The binder covers a largely helical patch on WD_0702, a putative metalloprotease from Wolbachia. One stretch of the patch presents a row of leucine, valine and isoleucine side chains, and a neighboring stretch offers tyrosines mixed with polar groups.

Target sequence: MLIRNLIRQATKVGNSENTTRYIEYFYQFEKFRNTLNLTLSLIKRNRLSFEIHREGLTDTEEGVCKTTQSSGINRYVIVLRRSNPYIIVHELSHMVENELNLKLEQEFLHKVYQDIEQNLKQANILVQRIIGQVIFKEI

Starting binder sequence: SRSPEEDEELVRGFKETFREAGLSEESAERAARRVMRILDETDSEEVFANRVLFLVLLYMPEIRRAREAREQ

The binder is a 72-residue minibinder. Its third helix runs across both stretches, while its first helix meets the target around Ile130. Every complex described here is a computed model, and every binding outcome is a prediction drawn from those models, not a measurement. Each variant is compared with the reference, meaning the best design so far, and mutations always refer to the binder.

What does F48W/M60L do to the starting design? The binder's Phe48 lies against the target's Ile130, Ile131, Val134 and Phe136. Further along helix 3, Met60 touches the target's Asn119, Gln122 and Ala123.

Prediction: The pair is expected to reduce affinity. Trp48 keeps Ile131 and Val134 but loses Ile130 and Phe136, and Leu60 no longer reaches Ala123. The larger ring may fit this hydrophobic cluster less well, though either mutation could be responsible.

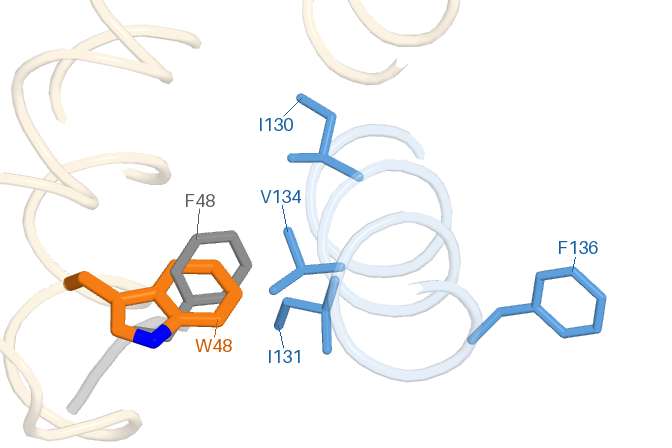
F48W beside the target's Ile130, Ile131, Val134 and Phe136, with the old side chain in gray, the new one in orange and target residues in blue. In every panel, a dashed line is a polar contact in that particular model; a bond that most other predictions lack is treated as absent in the text.

How about F48Y/M60I/R64W? This variant alters the same two positions and also the binder's Arg64, which only grazes the target's Phe29 and Asn119.

Prediction: A large reduction in affinity is expected. The model cannot place the binder reliably, so there are no new contacts to read. A tyrosine hydroxyl could be costly among nonpolar neighbors, but the three mutations cannot be separated.

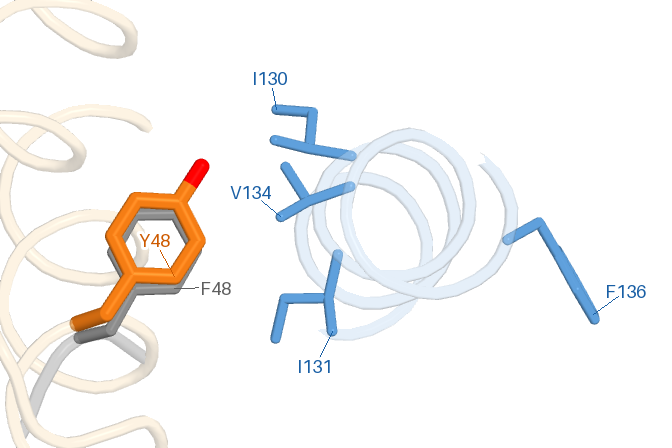
F48Y with the target's Ile130, Ile131, Val134 and Phe136.

What happens with R64K alone? Lysine keeps the positive charge of the binder's Arg64, at the fringe of the interface near the target's Asn119.

Prediction: Affinity is expected to stay about the same. Lys64 forms a hydrogen bond to Asn119, but an exposed bond like this may offer little over bonding to water.

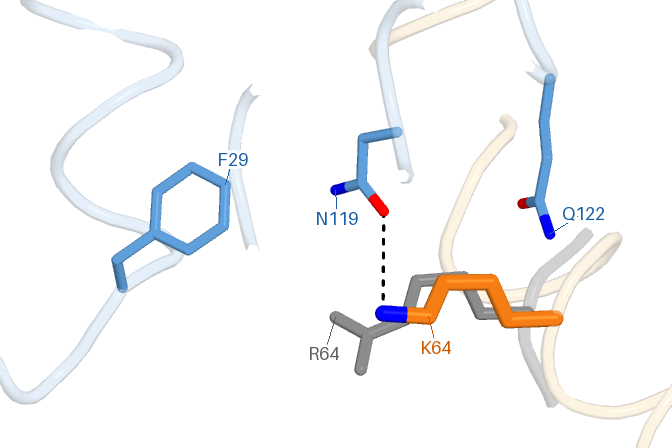
R64K near the target's Phe29, Asn119 and Gln122.

And R64Q? Here the same lightly engaged arginine gives way to a neutral amide.

Prediction: Again, no real change in affinity is expected. Gln64 hydrogen bonds to the target's Asn119 and Gln122. The position seems to accept several long polar side chains, charged or not, and the starting design remains the reference.

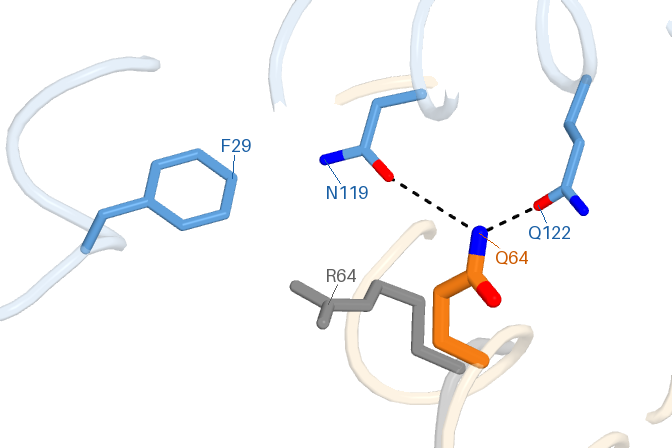
R64Q near the target's Phe29, Asn119 and Gln122.

What follows from A21G/L53M? The binder's Ala21, on helix 1, rests on the target's Leu126. Leu53, in the middle of helix 3, sits against the target's Tyr22, Ala123 and Val127.

Prediction: This variant is expected to leave affinity roughly where it was. Met53 keeps those partners and extends to the target's Pro85 and Asn124, while Gly21 hardly meets Leu126. Gains and losses may cancel, or neither mutation may matter much.

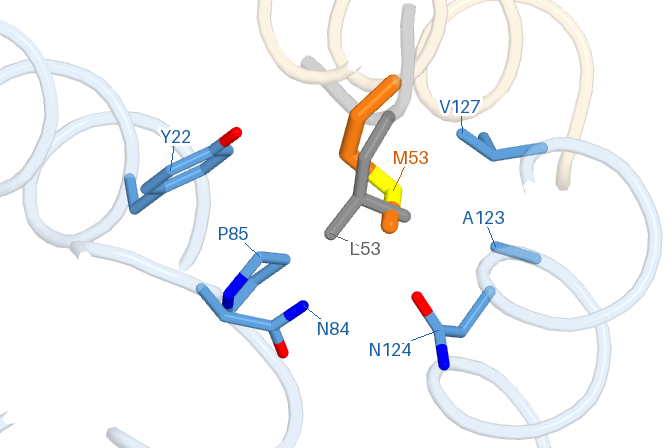
L53M among the target's Tyr22, Asn84, Pro85, Ala123, Asn124 and Val127.

What does V56I bring? The binder's Val56, on helix 3, touches the target's Ala123 and Leu126, and isoleucine is one carbon larger.

Prediction: The mutation is expected to enhance affinity. Ile56 holds both contacts and adds the target's Val127, although the binder's Met60 slips off Ala123. The extra carbon probably fills spare room on a nonpolar surface. V56I is carried forward in the new reference.

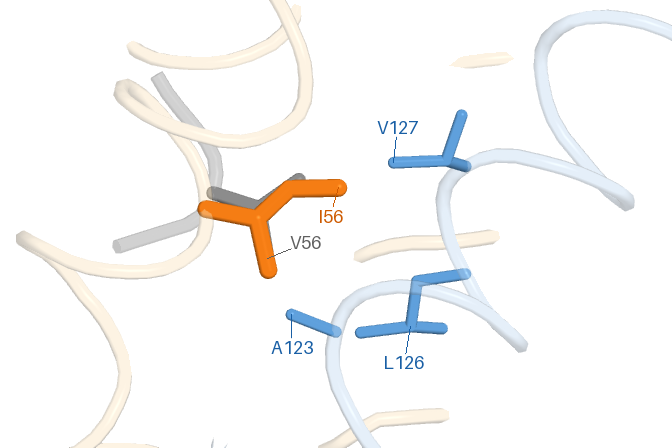
V56I against the target's Ala123, Leu126 and Val127.

How does T17I/E45Q/R64K compare? The binder's Thr17 leans on the target's Arg129 and Ile130 and hydrogen bonds to Gln133. Glu45, early in helix 3, touches the target's Ile131 and Phe136, and in this reference Arg64 hydrogen bonds to Asn119.

Prediction: Little difference in affinity is expected. Ile17 trades the hydrogen bond for nonpolar contact with Gln133, Gln45 keeps the glutamate's partners, and Lys64 only brushes the target. A salt bridge appears between the binder's Arg51 and the target's Glu17, with no evident net benefit. None of the three mutations is kept.

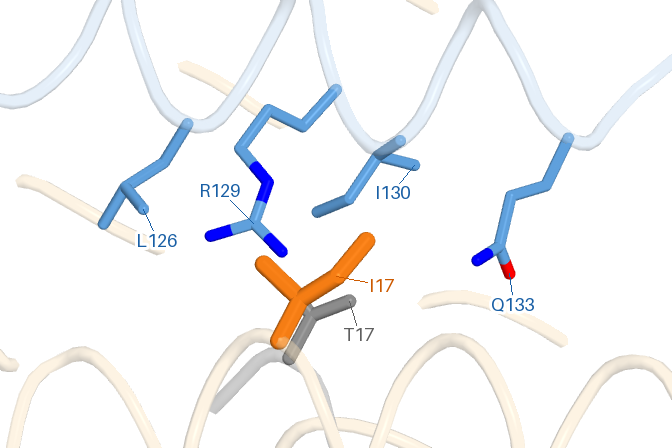
T17I with the target's Leu126, Arg129, Ile130 and Gln133.

What about E45Q/L53K? The glutamate beside the target's Ile131 and Phe136 again becomes an amide. The binder's Leu53, now touching the target's Ala123 and Val127, takes on a positive charge.

Prediction: Together they are expected to reduce affinity sharply, and no dependable binding arrangement emerges. Putting a charge near nonpolar residues is one possible cost, but without contacts to inspect, this result speaks only to this pair in this background.

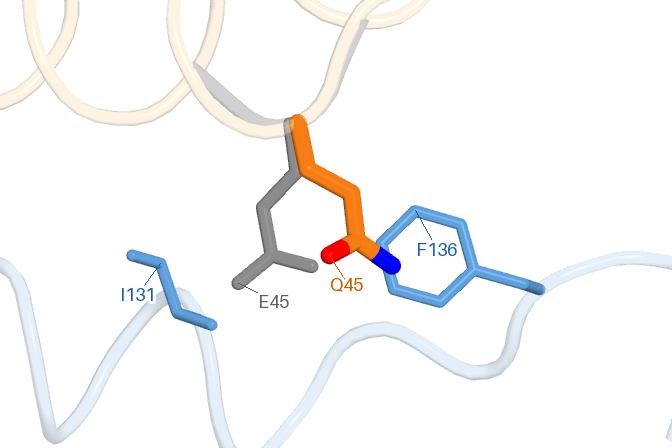
E45Q, with the variant overlaid on the earlier design's pose, beside the target's Ile131 and Phe136.

What is the effect of E16Q/T17I/L58E? The binder's Glu16 has no lasting contact with the target, and Thr17 sits by the target's Arg129, Ile130 and Gln133. Leu58, on helix 3, makes a backbone hydrogen bond to the target's Gln28.

Prediction: This combination is expected to enhance affinity. Ile17 lies against all three of the threonine's partners, and the binder's Val35 gains contact with Ile130. Neither Gln16 nor Glu58 engages the target steadily. Since T17I also appeared in a neutral variant, the contacts alone do not explain the gain; swapping a leucine for a helix-friendly polar residue may help the binder itself. All three mutations enter the reference.

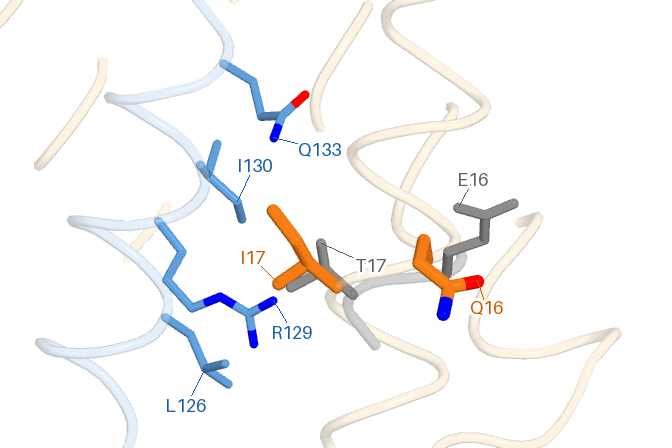
T17I and E16Q near the target's Leu126, Arg129, Ile130 and Gln133.

Where does I17V/L53K lead? It shortens the binder's Ile17, which touches the target's Arg129, Ile130 and Gln133, and again puts lysine in place of Leu53, next to the target's Ala123 and Val127.

Prediction: Affinity is expected to be enhanced, and this variant becomes the reference. Val17 keeps Arg129 and Ile130, while Lys53 hydrogen bonds to the target's Tyr22. The binder's Leu57 picks up Asn119, and Met60 regains Ala123. Plausibly the lysine's tip finds a polar partner and helix 3 settles closer, though neither mutation is tested alone. L53K was also part of a variant that fared very poorly, so its effect appears to depend on the surrounding sequence.

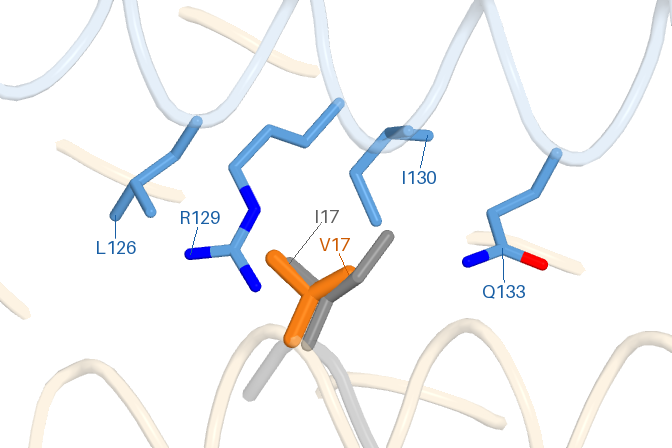
I17V with the target's Leu126, Arg129, Ile130 and Gln133.

What does E45D change? The binder's Glu45 now rests on the target's Ile131, and aspartate carries the same charge on a shorter stalk.

Prediction: The shorter side chain is expected to reduce affinity. Asp45 makes no consistent target contact, and the binder's Phe54 loses the target's Asn18. Glutamate's extra methylene probably supplies the reach to Ile131, and aspartate is also generally less favorable within a helix.

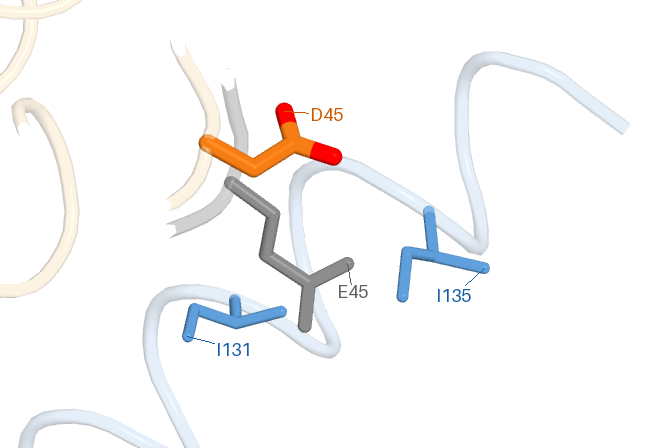
E45D beside the target's Ile131 and Ile135.

How does G13A/L39Y fare? The binder's Gly13, on helix 1, scarcely meets the target's Gln133, while Leu39, on helix 2, touches the target's Val134.

Prediction: Reduced affinity is expected. Yet Ala13 now contacts Gln133, and Tyr39 keeps Val134, adds Phe136 and hydrogen bonds to the backbone of Ile135. The binder's Phe54 does lose the target's Asn18, but the contacts give no clear explanation. A busier interface is not necessarily a better one.

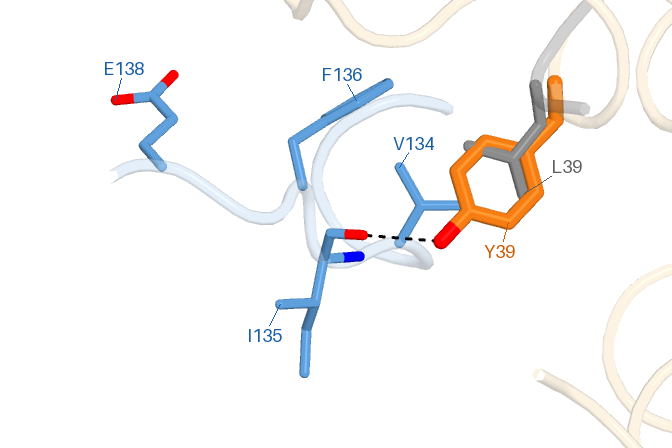
L39Y with the target's Val134, Ile135, Phe136 and Glu138.

What comes of V17T/N50D/K53F? The binder's Val17 sits on the target's Arg129 and Ile130. On helix 3, Asn50 hydrogen bonds to the target's Asn18, and Lys53 to its Tyr22.

Prediction: These mutations are expected to reduce affinity greatly. Thr17 regains the bond to Gln133, and Phe53 spreads across Tyr22, Ala123, Asn124 and Val127. However, the bonds to Asn18 and Tyr22 disappear, as does the salt bridge from the binder's Arg51 to the target's Glu17. The bulky ring may shift helix 3 away from its polar partners.

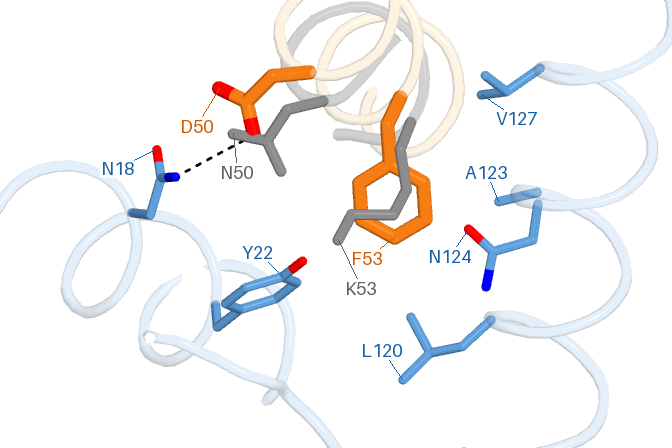
K53F and N50D among the target's Asn18, Tyr22, Leu120, Ala123, Asn124 and Val127.

What if the set is V17T/K53F/R64Q? The binder's Asn50 stays, Val17 and Lys53 are replaced as before, and Arg64, again only skimming the target's Asn119, becomes glutamine.

Prediction: Here too, affinity is expected to fall a long way. Gln64 bonds to Asn119 and Phe53 also reaches the target's Leu120, but the Arg51 salt bridge is lost and the binder's Leu57 leaves Asn119. N50D is evidently not needed for a large drop.

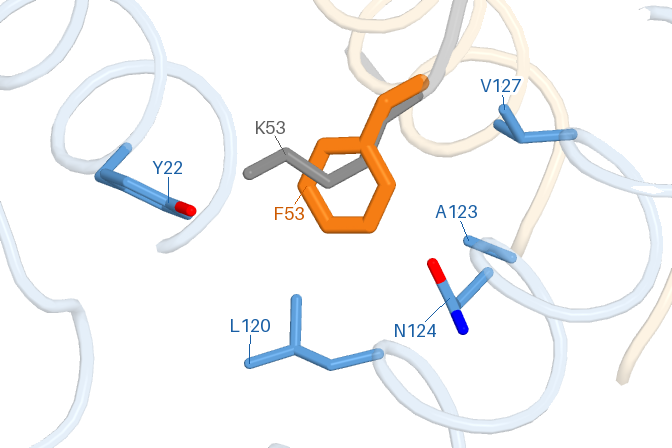
K53F with the target's Tyr22, Leu120, Ala123, Asn124 and Val127.

What does E45K/F48E/F54R do? All three sites are on helix 3. Glu45 touches the target's Ile131, Phe48 covers its Ile130, Ile131 and Val134, and Phe54 lies against its Asn18, Arg21 and Tyr22.

Prediction: A steep reduction in affinity is expected, and the binder finds no convincing placement. Glu48 would put a charge against a hydrophobic cluster, and Arg54 would face the target's like-charged Arg21. Either could be damaging, and a contribution from E45K cannot be excluded.

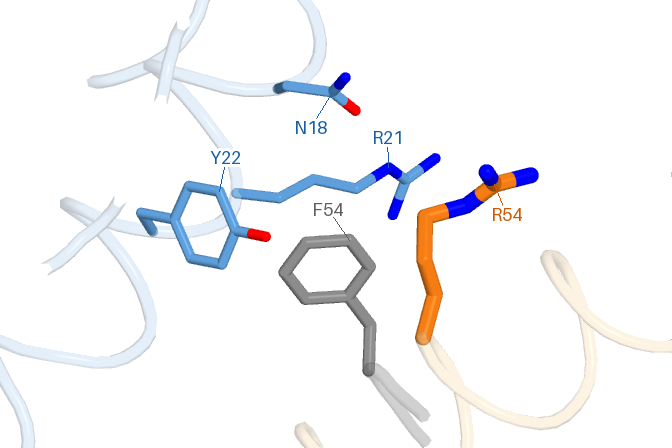
F54R by the target's Asn18, Arg21 and Tyr22.

What about V17T/K53F on its own? Only the valine on the target's Arg129 and Ile130 and the lysine bonded to its Tyr22 are replaced.

Prediction: The pair alone is expected to reduce affinity substantially. Thr17 bonds to Gln133 and Phe53 makes broad contact, but the Tyr22 hydrogen bond, the Arg51 salt bridge and Leu57's contact with Asn119 all vanish again. Phe53 is the likelier culprit, because threonine served at position 17 in earlier references, but the two mutations are never separated.

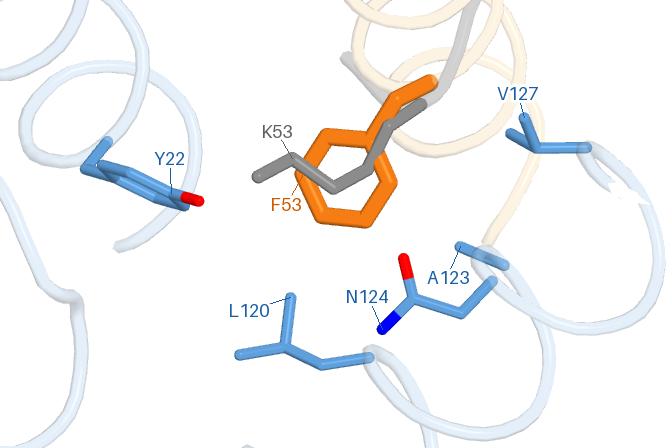
K53F amid the target's Tyr22, Leu120, Ala123, Asn124 and Val127.

How does E45W/F54I/M60F turn out? The binder's Glu45 touches the target's Ile131, Phe54 meets Asn18, Arg21 and Tyr22, and Met60 lies along Asn119, Gln122 and Ala123.

Prediction: The variant is expected to reduce affinity by a wide margin. Trp45 adds the target's Val134 and Ile135, but the binder's Phe48 loses Val134. Ile54 retains only Arg21, Phe60 misses Ala123, and both the Arg51 salt bridge and the Lys53 hydrogen bond are gone. Reshaping three sites probably disturbs how the whole helix sits.

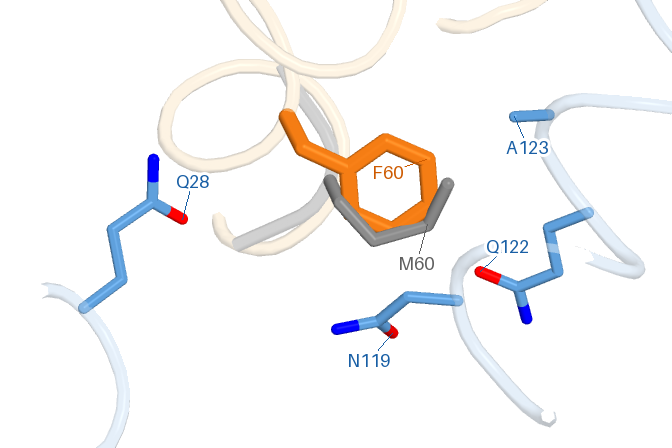
M60F near the target's Gln28, Asn119, Gln122 and Ala123.

What is the result of E45Y? An aromatic ring replaces the binder's glutamate next to the target's Ile131.

Prediction: This mutation is expected to reduce affinity. Tyr45 touches Ile131 and gains no other partner, so the contacts do not account for the loss. The site may simply suit a long, flexible polar side chain.

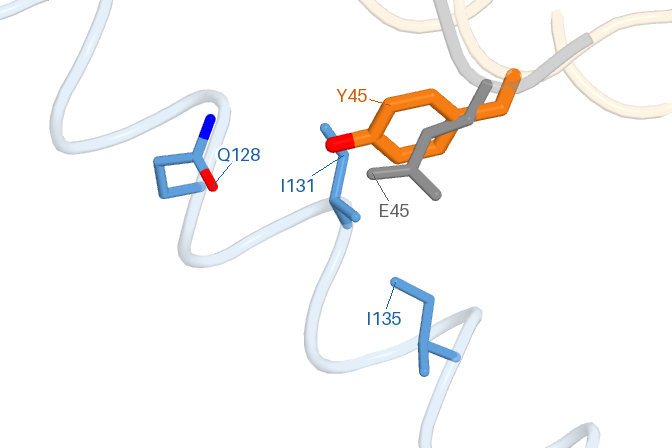
E45Y with the target's Gln128, Ile131 and Ile135.

The best design overall is the reference reached with I17V/L53K. It differs from the start by E16Q/T17V/L53K/V56I/L58E, its modeled interface is a confident one, and its affinity is predicted to be greatly enhanced.

Final binder sequence: SRSPEEDEELVRGFKQVFREAGLSEESAERAARRVMRILDETDSEEVFANRVKFLILEYMPEIRRAREAREQ

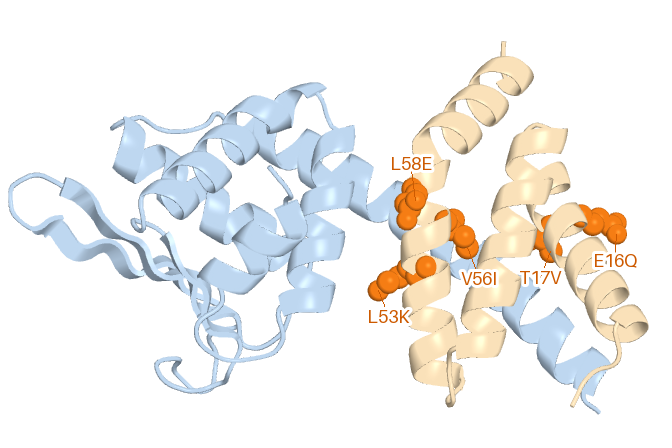
The final complex, with the target in pale blue, the binder in pale orange and side chains that differ from the start as orange spheres.

The predictions favor a binder that covers the target's hydrophobic row with well-fitted nonpolar side chains. The binder's Phe14, Val17, Phe18, Phe48 and Val52 gather around the target's Ile130, with Phe48 also spanning Ile131 and Val134. Isoleucine at binder position 56, against the target's Ala123, Leu126 and Val127, is the one gain traced to a single mutation. Beyond it, the binder's Leu57 and flexible Met60 cover the area around the target's Asn119 and Ala123.

On the more polar side, the favored design keeps its Phe54 against the target's Asn18, Arg21 and Tyr22. It bonds its Asn50 to Asn18, its Arg51 to Glu17 and, in this sequence context, its Lys53 to Tyr22. Across the patch, the binder's Glu20 pairs with the target's Arg129. Glutamate is preferred over aspartate or tyrosine at binder position 45, while position 64 accepts arginine, lysine or glutamine.

The models argue against combinations that replace the binder's Phe48, Phe54 or Met60, and against pairing Phe53 with Thr17. Every variant that introduces a new aromatic ring is expected to reduce affinity, even when it adds contacts, so the predictions favor modest adjustments in size that leave the polar pairings intact.